# Mutating a nanobody against a 2Fe-2S ferredoxin

The target is a 2Fe-2S ferredoxin from Aphanothecaceae.

Target sequence: MSRTPKIDETFSVTLINEKRDLDKTILVSEREIILDIAEQEQLKLPYSCRAGACIDCLGKVVKGQVDQSEKALEFLKPDELKAGYVLLCACSPRSDCVIETHQAEELFGED

Starting nanobody, numbered sequentially along the chain: EVQLVESGGGLVQAGGSLRLSCAASGFTISDLYLTWYRQAPGKEREWVAAINSNGITAYADSVKGRFTISRDNSKNTVYLQMNSLKPEDTAVYYCNVVDLSLGGHVRYYWGQGTQVTVSS

All structures and binding effects described here are computed, and none is measured.

## 1. I56N and Y108A

The nanobody's Ile56, in CDR2, rests against target Glu74 and Phe75. Its Tyr108, in CDR3, hydrogen-bonds to the backbone of target Gln103, Ala104 and Glu105 and touches Leu107. Mutating both leaves predicted binding about the same, so the starting design stays.

Asn56 and Ala108 only graze the target, while binder Val106 gains contact with Gln103. The contacts do not explain why such losses cost so little.

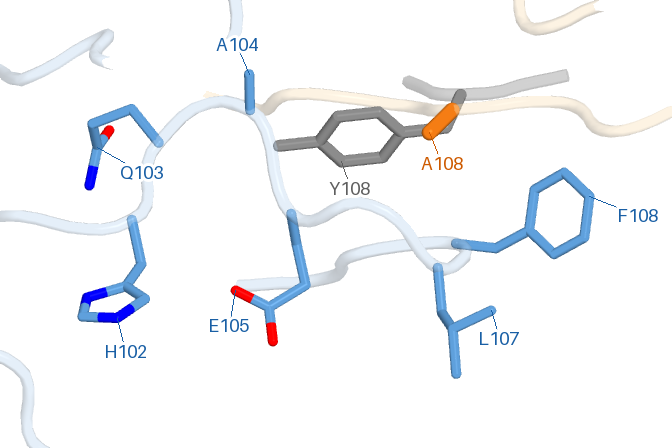
Y108A near target Gln103, Ala104, Glu105 and Leu107, with the old side chain gray, the new one orange and target residues blue. Here and below, any dashes link polar atoms that lie close in one sampled model; the discussion ignores those that don't recur across predictions.

## 2. Y33Q and Y108S

Binder Tyr33, in CDR1, lies against target Ile55, Phe75, Leu76 and Glu80, hydrogen-bonding to Glu80 and the backbone of Phe75 and Lys77. It becomes glutamine, while Tyr108 gives up its ring for serine. The pair is predicted to weaken binding and is dropped.

No reliable pose emerges. Since a small residue at 108 is tolerated in the first mutant, Y33Q is the likelier cause, though it is not isolated.

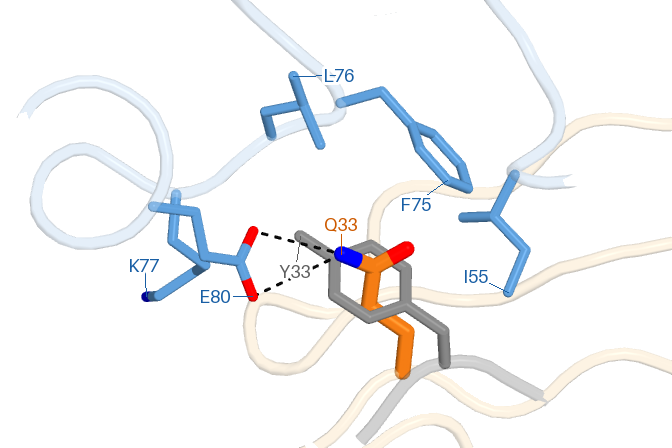
Y33Q with target Ile55, Phe75, Leu76, Lys77 and Glu80.

## 3. I56K

Lysine replaces the binder isoleucine that touches target Glu74 and Phe75. The modelled interface deteriorates, and Ile56 stays.

A positive charge might seem a natural partner for Glu74, but the pose is too uncertain to show any pairing. A long, flexible side chain may fit poorly here.

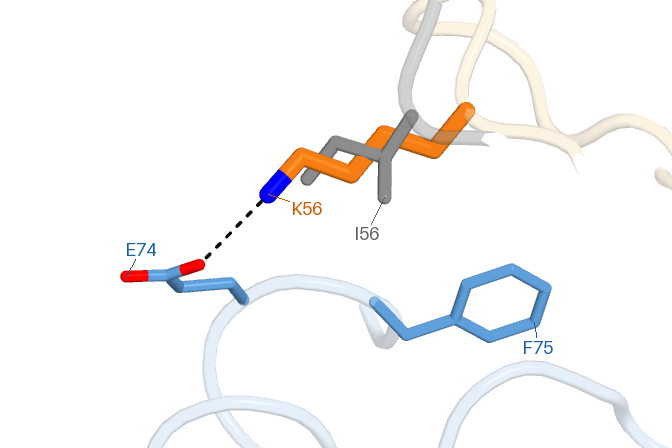
I56K beside target Glu74 and Phe75.

## 4. D31W

Binder Asp31, in CDR1, hydrogen-bonds through its backbone to target Lys77. Tryptophan here is predicted to diminish binding and is not kept.

The mutant has no dependable pose. Although a backbone bond needs no particular side chain, the bulky ring may disturb the loop, or the lost negative charge may matter near lysine.

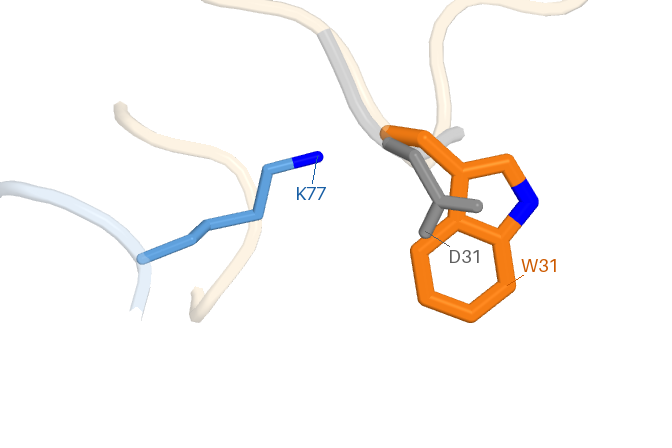
D31W beside target Lys77.

## 5. V98A

Binder Val98, at the base of CDR3, only brushes target Ile55. Trimming it to alanine is predicted to strengthen binding, and this mutant becomes the best design so far.

Despite being smaller, Ala98 sits more firmly against Ile55. Binder Val106 and Arg107 gain contacts with target Gln103 and Leu107, respectively, and Tyr108 trades its hydrogen bond to the Ala104 backbone for one to Asp56. Removing valine's branches probably lets CDR3 settle differently.

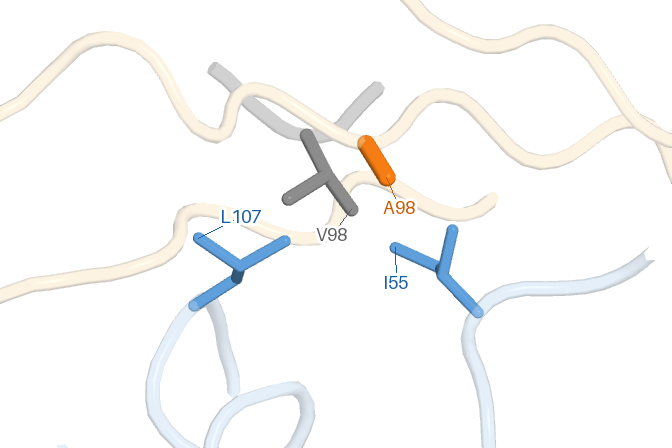
V98A with target Ile55 and Leu107.

## 6. A58G and Y108M

In the V98A design, binder Ala58 of CDR2 skims target Ala53 and Lys71, while Tyr108 contacts Ile55 and Ala104 and bonds to Asp56. With glycine and methionine in their places, the modelled interface improves greatly. Both mutations join V98A in the best design so far.

Met108 lies along target Ala104, Glu106 and Leu107, and Gly58 hardly reaches Ala53. Binder Ala50 gains contact with target Cys54, while Ala98, Val106 and Arg107 each lose a contact. Flexible, nonpolar methionine may suit the target's C-terminal stretch, and glycine may let CDR2 approach more closely, but their contributions cannot be separated.

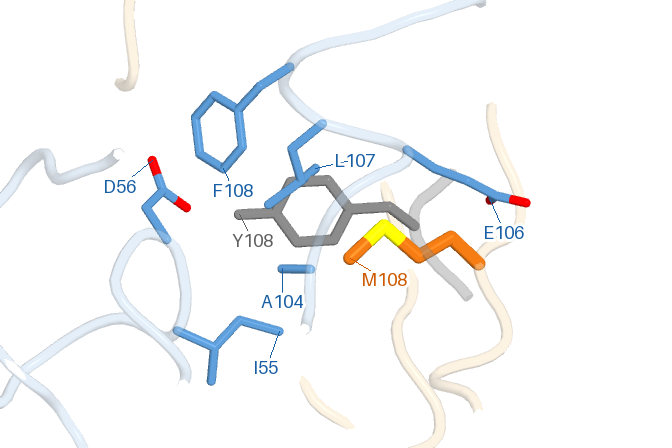
Y108M with target Ile55, Asp56, Ala104, Glu106 and Leu107.

## 7. I56R

Binder Ile56, still against target Glu74 and Phe75, now becomes arginine. Binding is predicted to weaken, so isoleucine remains.

Arg56 keeps both contacts and adds a salt bridge to Glu74. That bridge may not repay the cost of immobilizing a long side chain and stripping water from two charges, which would also fit the lysine result.

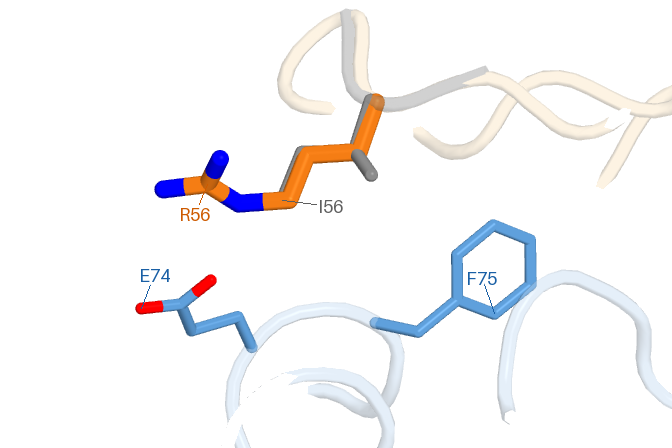
I56R beside target Glu74 and Phe75.

## 8. G104M

Binder Gly104, in CDR3, has only glancing contact with target Lys60, Tyr85 and Gln103. Methionine makes no clear difference to predicted binding and is not adopted.

Met104 merely grazes Lys60. A nonpolar side chain presumably adds little when it finds no surface to cover.

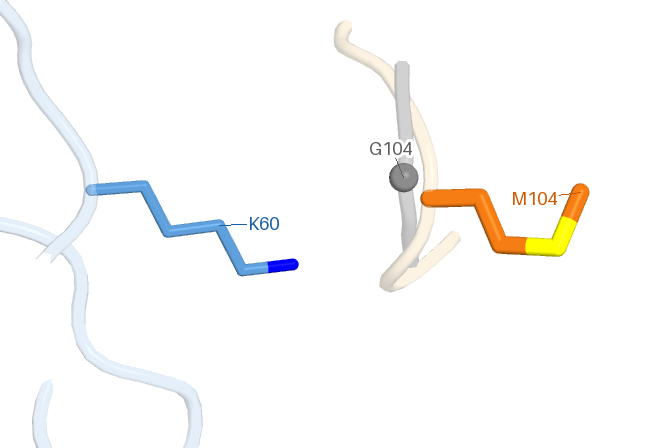
G104M near target Lys60.

## 9. G58A and L100F

Binder Gly58, just within reach of target Ala53, reverts to alanine. Leu100, a CDR3 residue nestled against target Leu58, Glu80 and Tyr85, becomes phenylalanine. Together they are predicted to diminish binding sharply, and both are discarded.

Ala58 presses on Ala53, and binder Ala50 loses target Cys54. Phe100 reaches Ile55 but leaves Tyr85, while binder Val106 loses Gln103. Either the added methyl or the rigid ring could be spoiling the fit.

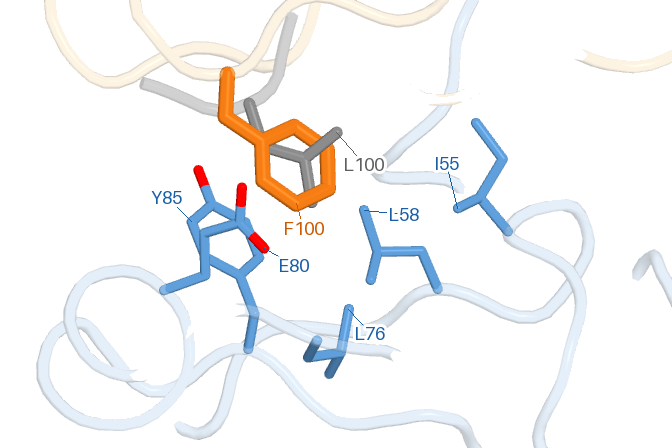
L100F among target Ile55, Leu58, Leu76, Glu80 and Tyr85.

## 10. Y33F

This mutation removes only the hydroxyl of binder Tyr33, which hydrogen-bonds to target Glu80 and the backbone of Phe75 and Lys77. The modelled interface deteriorates severely, so tyrosine stays.

The mutant cannot be placed with confidence. Because the ring is preserved, the result suggests that the hydroxyl's hydrogen bonds anchor the complex.

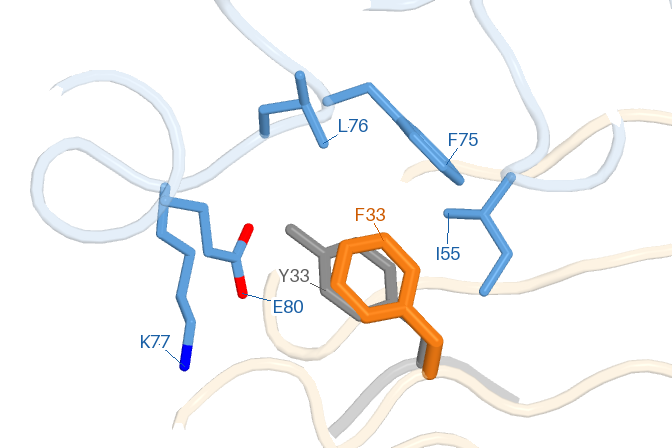
Y33F with target Ile55, Phe75, Leu76, Lys77 and Glu80.

## 11. I56T

Threonine, branched like isoleucine but smaller and polar, takes the place of binder Ile56 against target Glu74 and Phe75. It is predicted to weaken binding greatly and is set aside.

Thr56 keeps Phe75 but loses Glu74. Reduced packing may contribute, yet asparagine makes even less contact and is tolerated alongside Y108A in the starting design. The contacts leave the size of this drop unexplained.

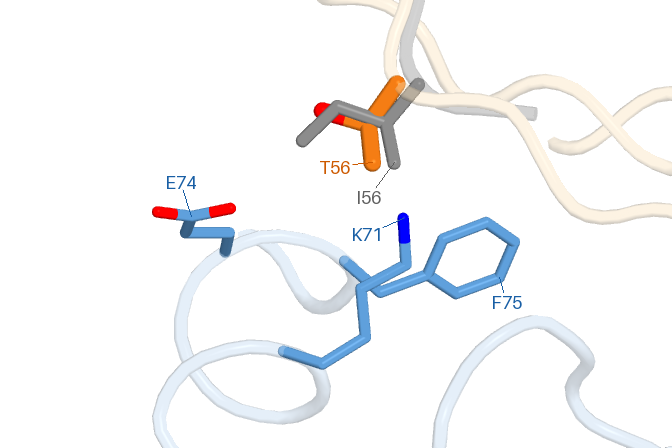
I56T near target Lys71, Glu74 and Phe75.

## 12. D31S and L100W

Binder Asp31, backbone-bonded to target Lys77, becomes serine, and Leu100, against Leu58, Glu80 and Tyr85, becomes tryptophan. The modelled interface deteriorates, and neither mutation is carried forward.

Ser31 preserves the backbone bond. Like phenylalanine, Trp100 exchanges Tyr85 for Ile55, and binder Ala50 again loses target Cys54, although Tyr33, Trp47 and Ala98 gain contacts. Aromatic rings may fit position 100 poorly, but the lost charge at 31 could also contribute.

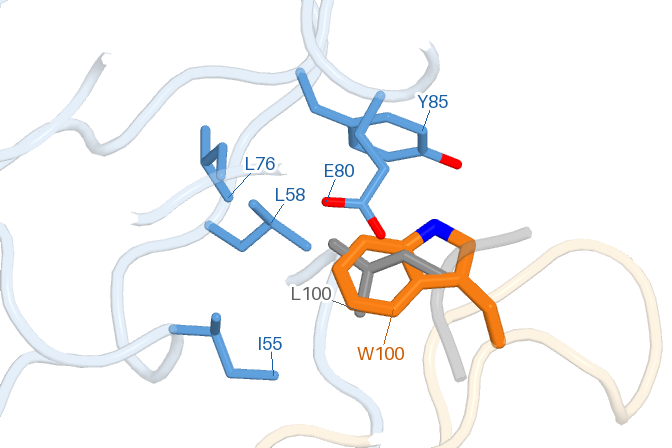
L100W among target Ile55, Leu58, Leu76, Glu80 and Tyr85.

## 13. G58Y

Tyrosine replaces binder Gly58, which scarcely touches target Ala53. This mutant is predicted to diminish binding, so glycine is retained.

Tyr58 contacts target Ala53, Lys71 and Phe75 and hydrogen-bonds to Glu74. However, the pose shifts, separating binder Ala50 from Cys54 and Ile56 from Phe75. The ring seems to make its own contacts at its neighbours' expense.

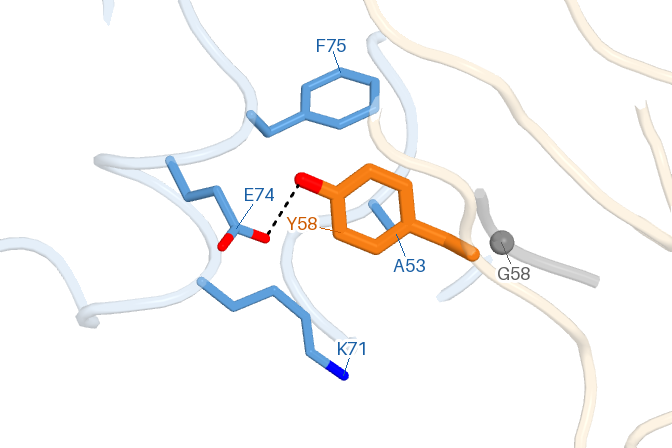
G58Y with target Ala53, Lys71, Glu74 and Phe75.

## 14. L34G

Binder Leu34, in CDR1, has no consistent contact with the target. Changing it to glycine is predicted to boost binding, and L34G joins V98A, A58G and Y108M in the best design so far.

Gly34 makes no lasting contact either, so any effect is presumably indirect, perhaps through the placement of neighbouring Tyr33. This position usually points into a nanobody's core, so folding stability would be worth checking.

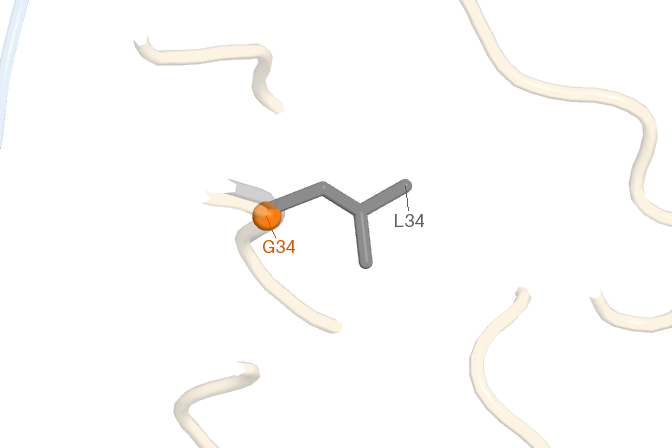
L34G, with no target residue close enough to be drawn.

## 15. H105Q

Binder His105, in CDR3, lightly brushes target Tyr85. With glutamine there, the modelled interface is essentially as good as before, and histidine stays.

Gln105 has no persistent target contact. Binder Gly104 gains a backbone hydrogen bond to Tyr85, and Trp110 bonds to the Leu107 backbone and touches Phe108. These additions bring no evident benefit, and side chain 105 appears peripheral.

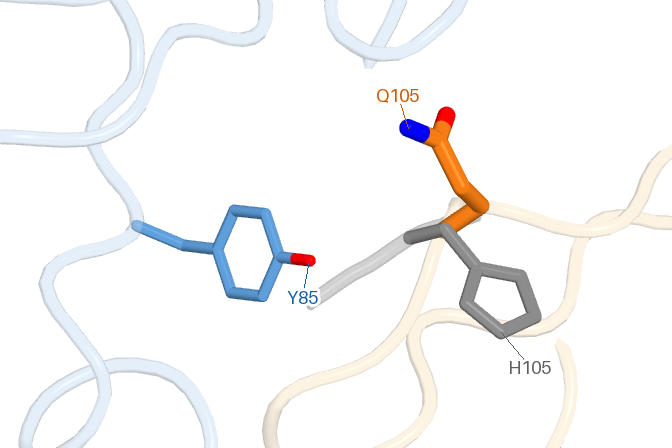
H105Q near target Tyr85.

## 16. L100R

Arginine replaces binder Leu100 against target Leu58, Glu80 and Tyr85. Binding is predicted to weaken drastically, and the mutant is rejected.

No trustworthy pose results. Although Glu80 offers an opposite charge, the site is largely hydrophobic and probably accommodates a long, charged side chain poorly.

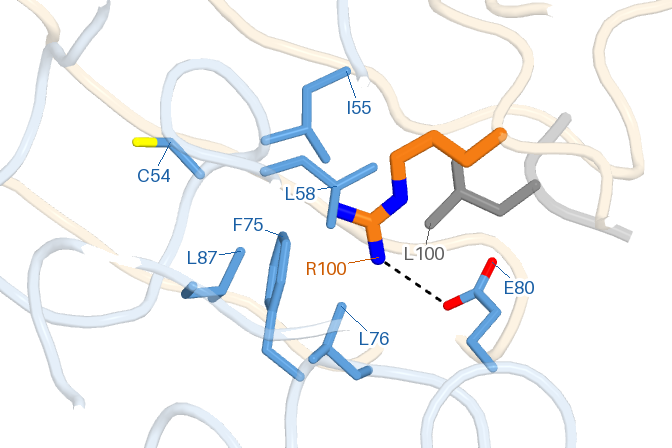
L100R among target Ile55, Leu58, Phe75, Leu76, Glu80 and Leu87.

## 17. Y33D

Aspartate replaces binder Tyr33, whose ring lies against target Ile55, Phe75 and Leu76 and whose hydroxyl bonds to Glu80. The modelled interface deteriorates greatly, and tyrosine is kept.

Asp33 loses that network and brings a negative charge close to Glu80. New contacts from binder Ser53 to target Lys77 and from Leu100 to Ile55 do not compensate. As with glutamine and phenylalanine, the replacement lacks tyrosine's apparently useful combination of ring and hydroxyl.

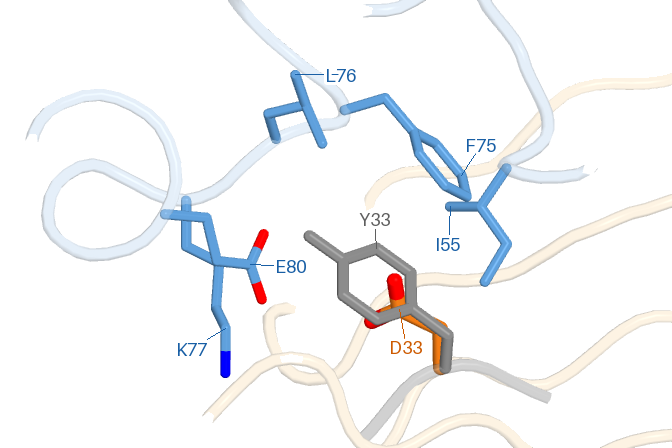
Y33D with target Ile55, Phe75, Leu76, Lys77 and Glu80.

## The best design

The best design overall is mutant 14, carrying L34G, A58G, V98A and Y108M. It is predicted to bind far more strongly than the starting nanobody, with moderate confidence in the modelled interface.

Final sequence: EVQLVESGGGLVQAGGSLRLSCAASGFTISDLYGTWYRQAPGKEREWVAAINSNGITGYADSVKGRFTISRDNSKNTVYLQMNSLKPEDTAVYYCNVADLSLGGHVRMYWGQGTQVTVSS

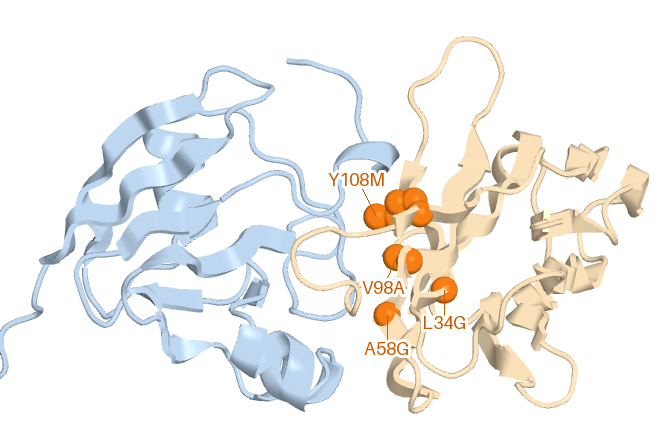
The final complex, with the target pale blue, the nanobody pale orange and the mutated side chains as orange spheres.

## What this ferredoxin wants from a binder

The predictions favor tyrosine at binder position 33, its ring against target Ile55, Phe75 and Leu76 and its hydroxyl bonded to Glu80 and the nearby backbone. They favor medium-sized nonpolar residues around it: Leu100 against target Leu58 and Tyr85, and Ile56 against Glu74 and Phe75. Met108 appears to suit target Ala104, Glu106 and Leu107, though it is only tested together with Gly58.

Several unmutated binder residues complete the modelled interface. Trp47 and Ala50 meet target Cys54, Tyr37 bonds to Asp56, Asn52 bonds to the backbone of Glu74 and Phe75, and Arg45, Asn96 and Trp110 surround Leu107.

Small residues are favored at binder positions 34, 58 and 98, while the changes tried at 104 and 105 make little difference. The predictions argue against replacing Tyr33, against tryptophan at 31 or tyrosine at 58, and against lysine, arginine or threonine at 56. At 100 they disfavor arginine and probably aromatic rings. A nearby target glutamate is not reason enough to add a positive charge, and extra contacts offer little when they displace ones that already fit.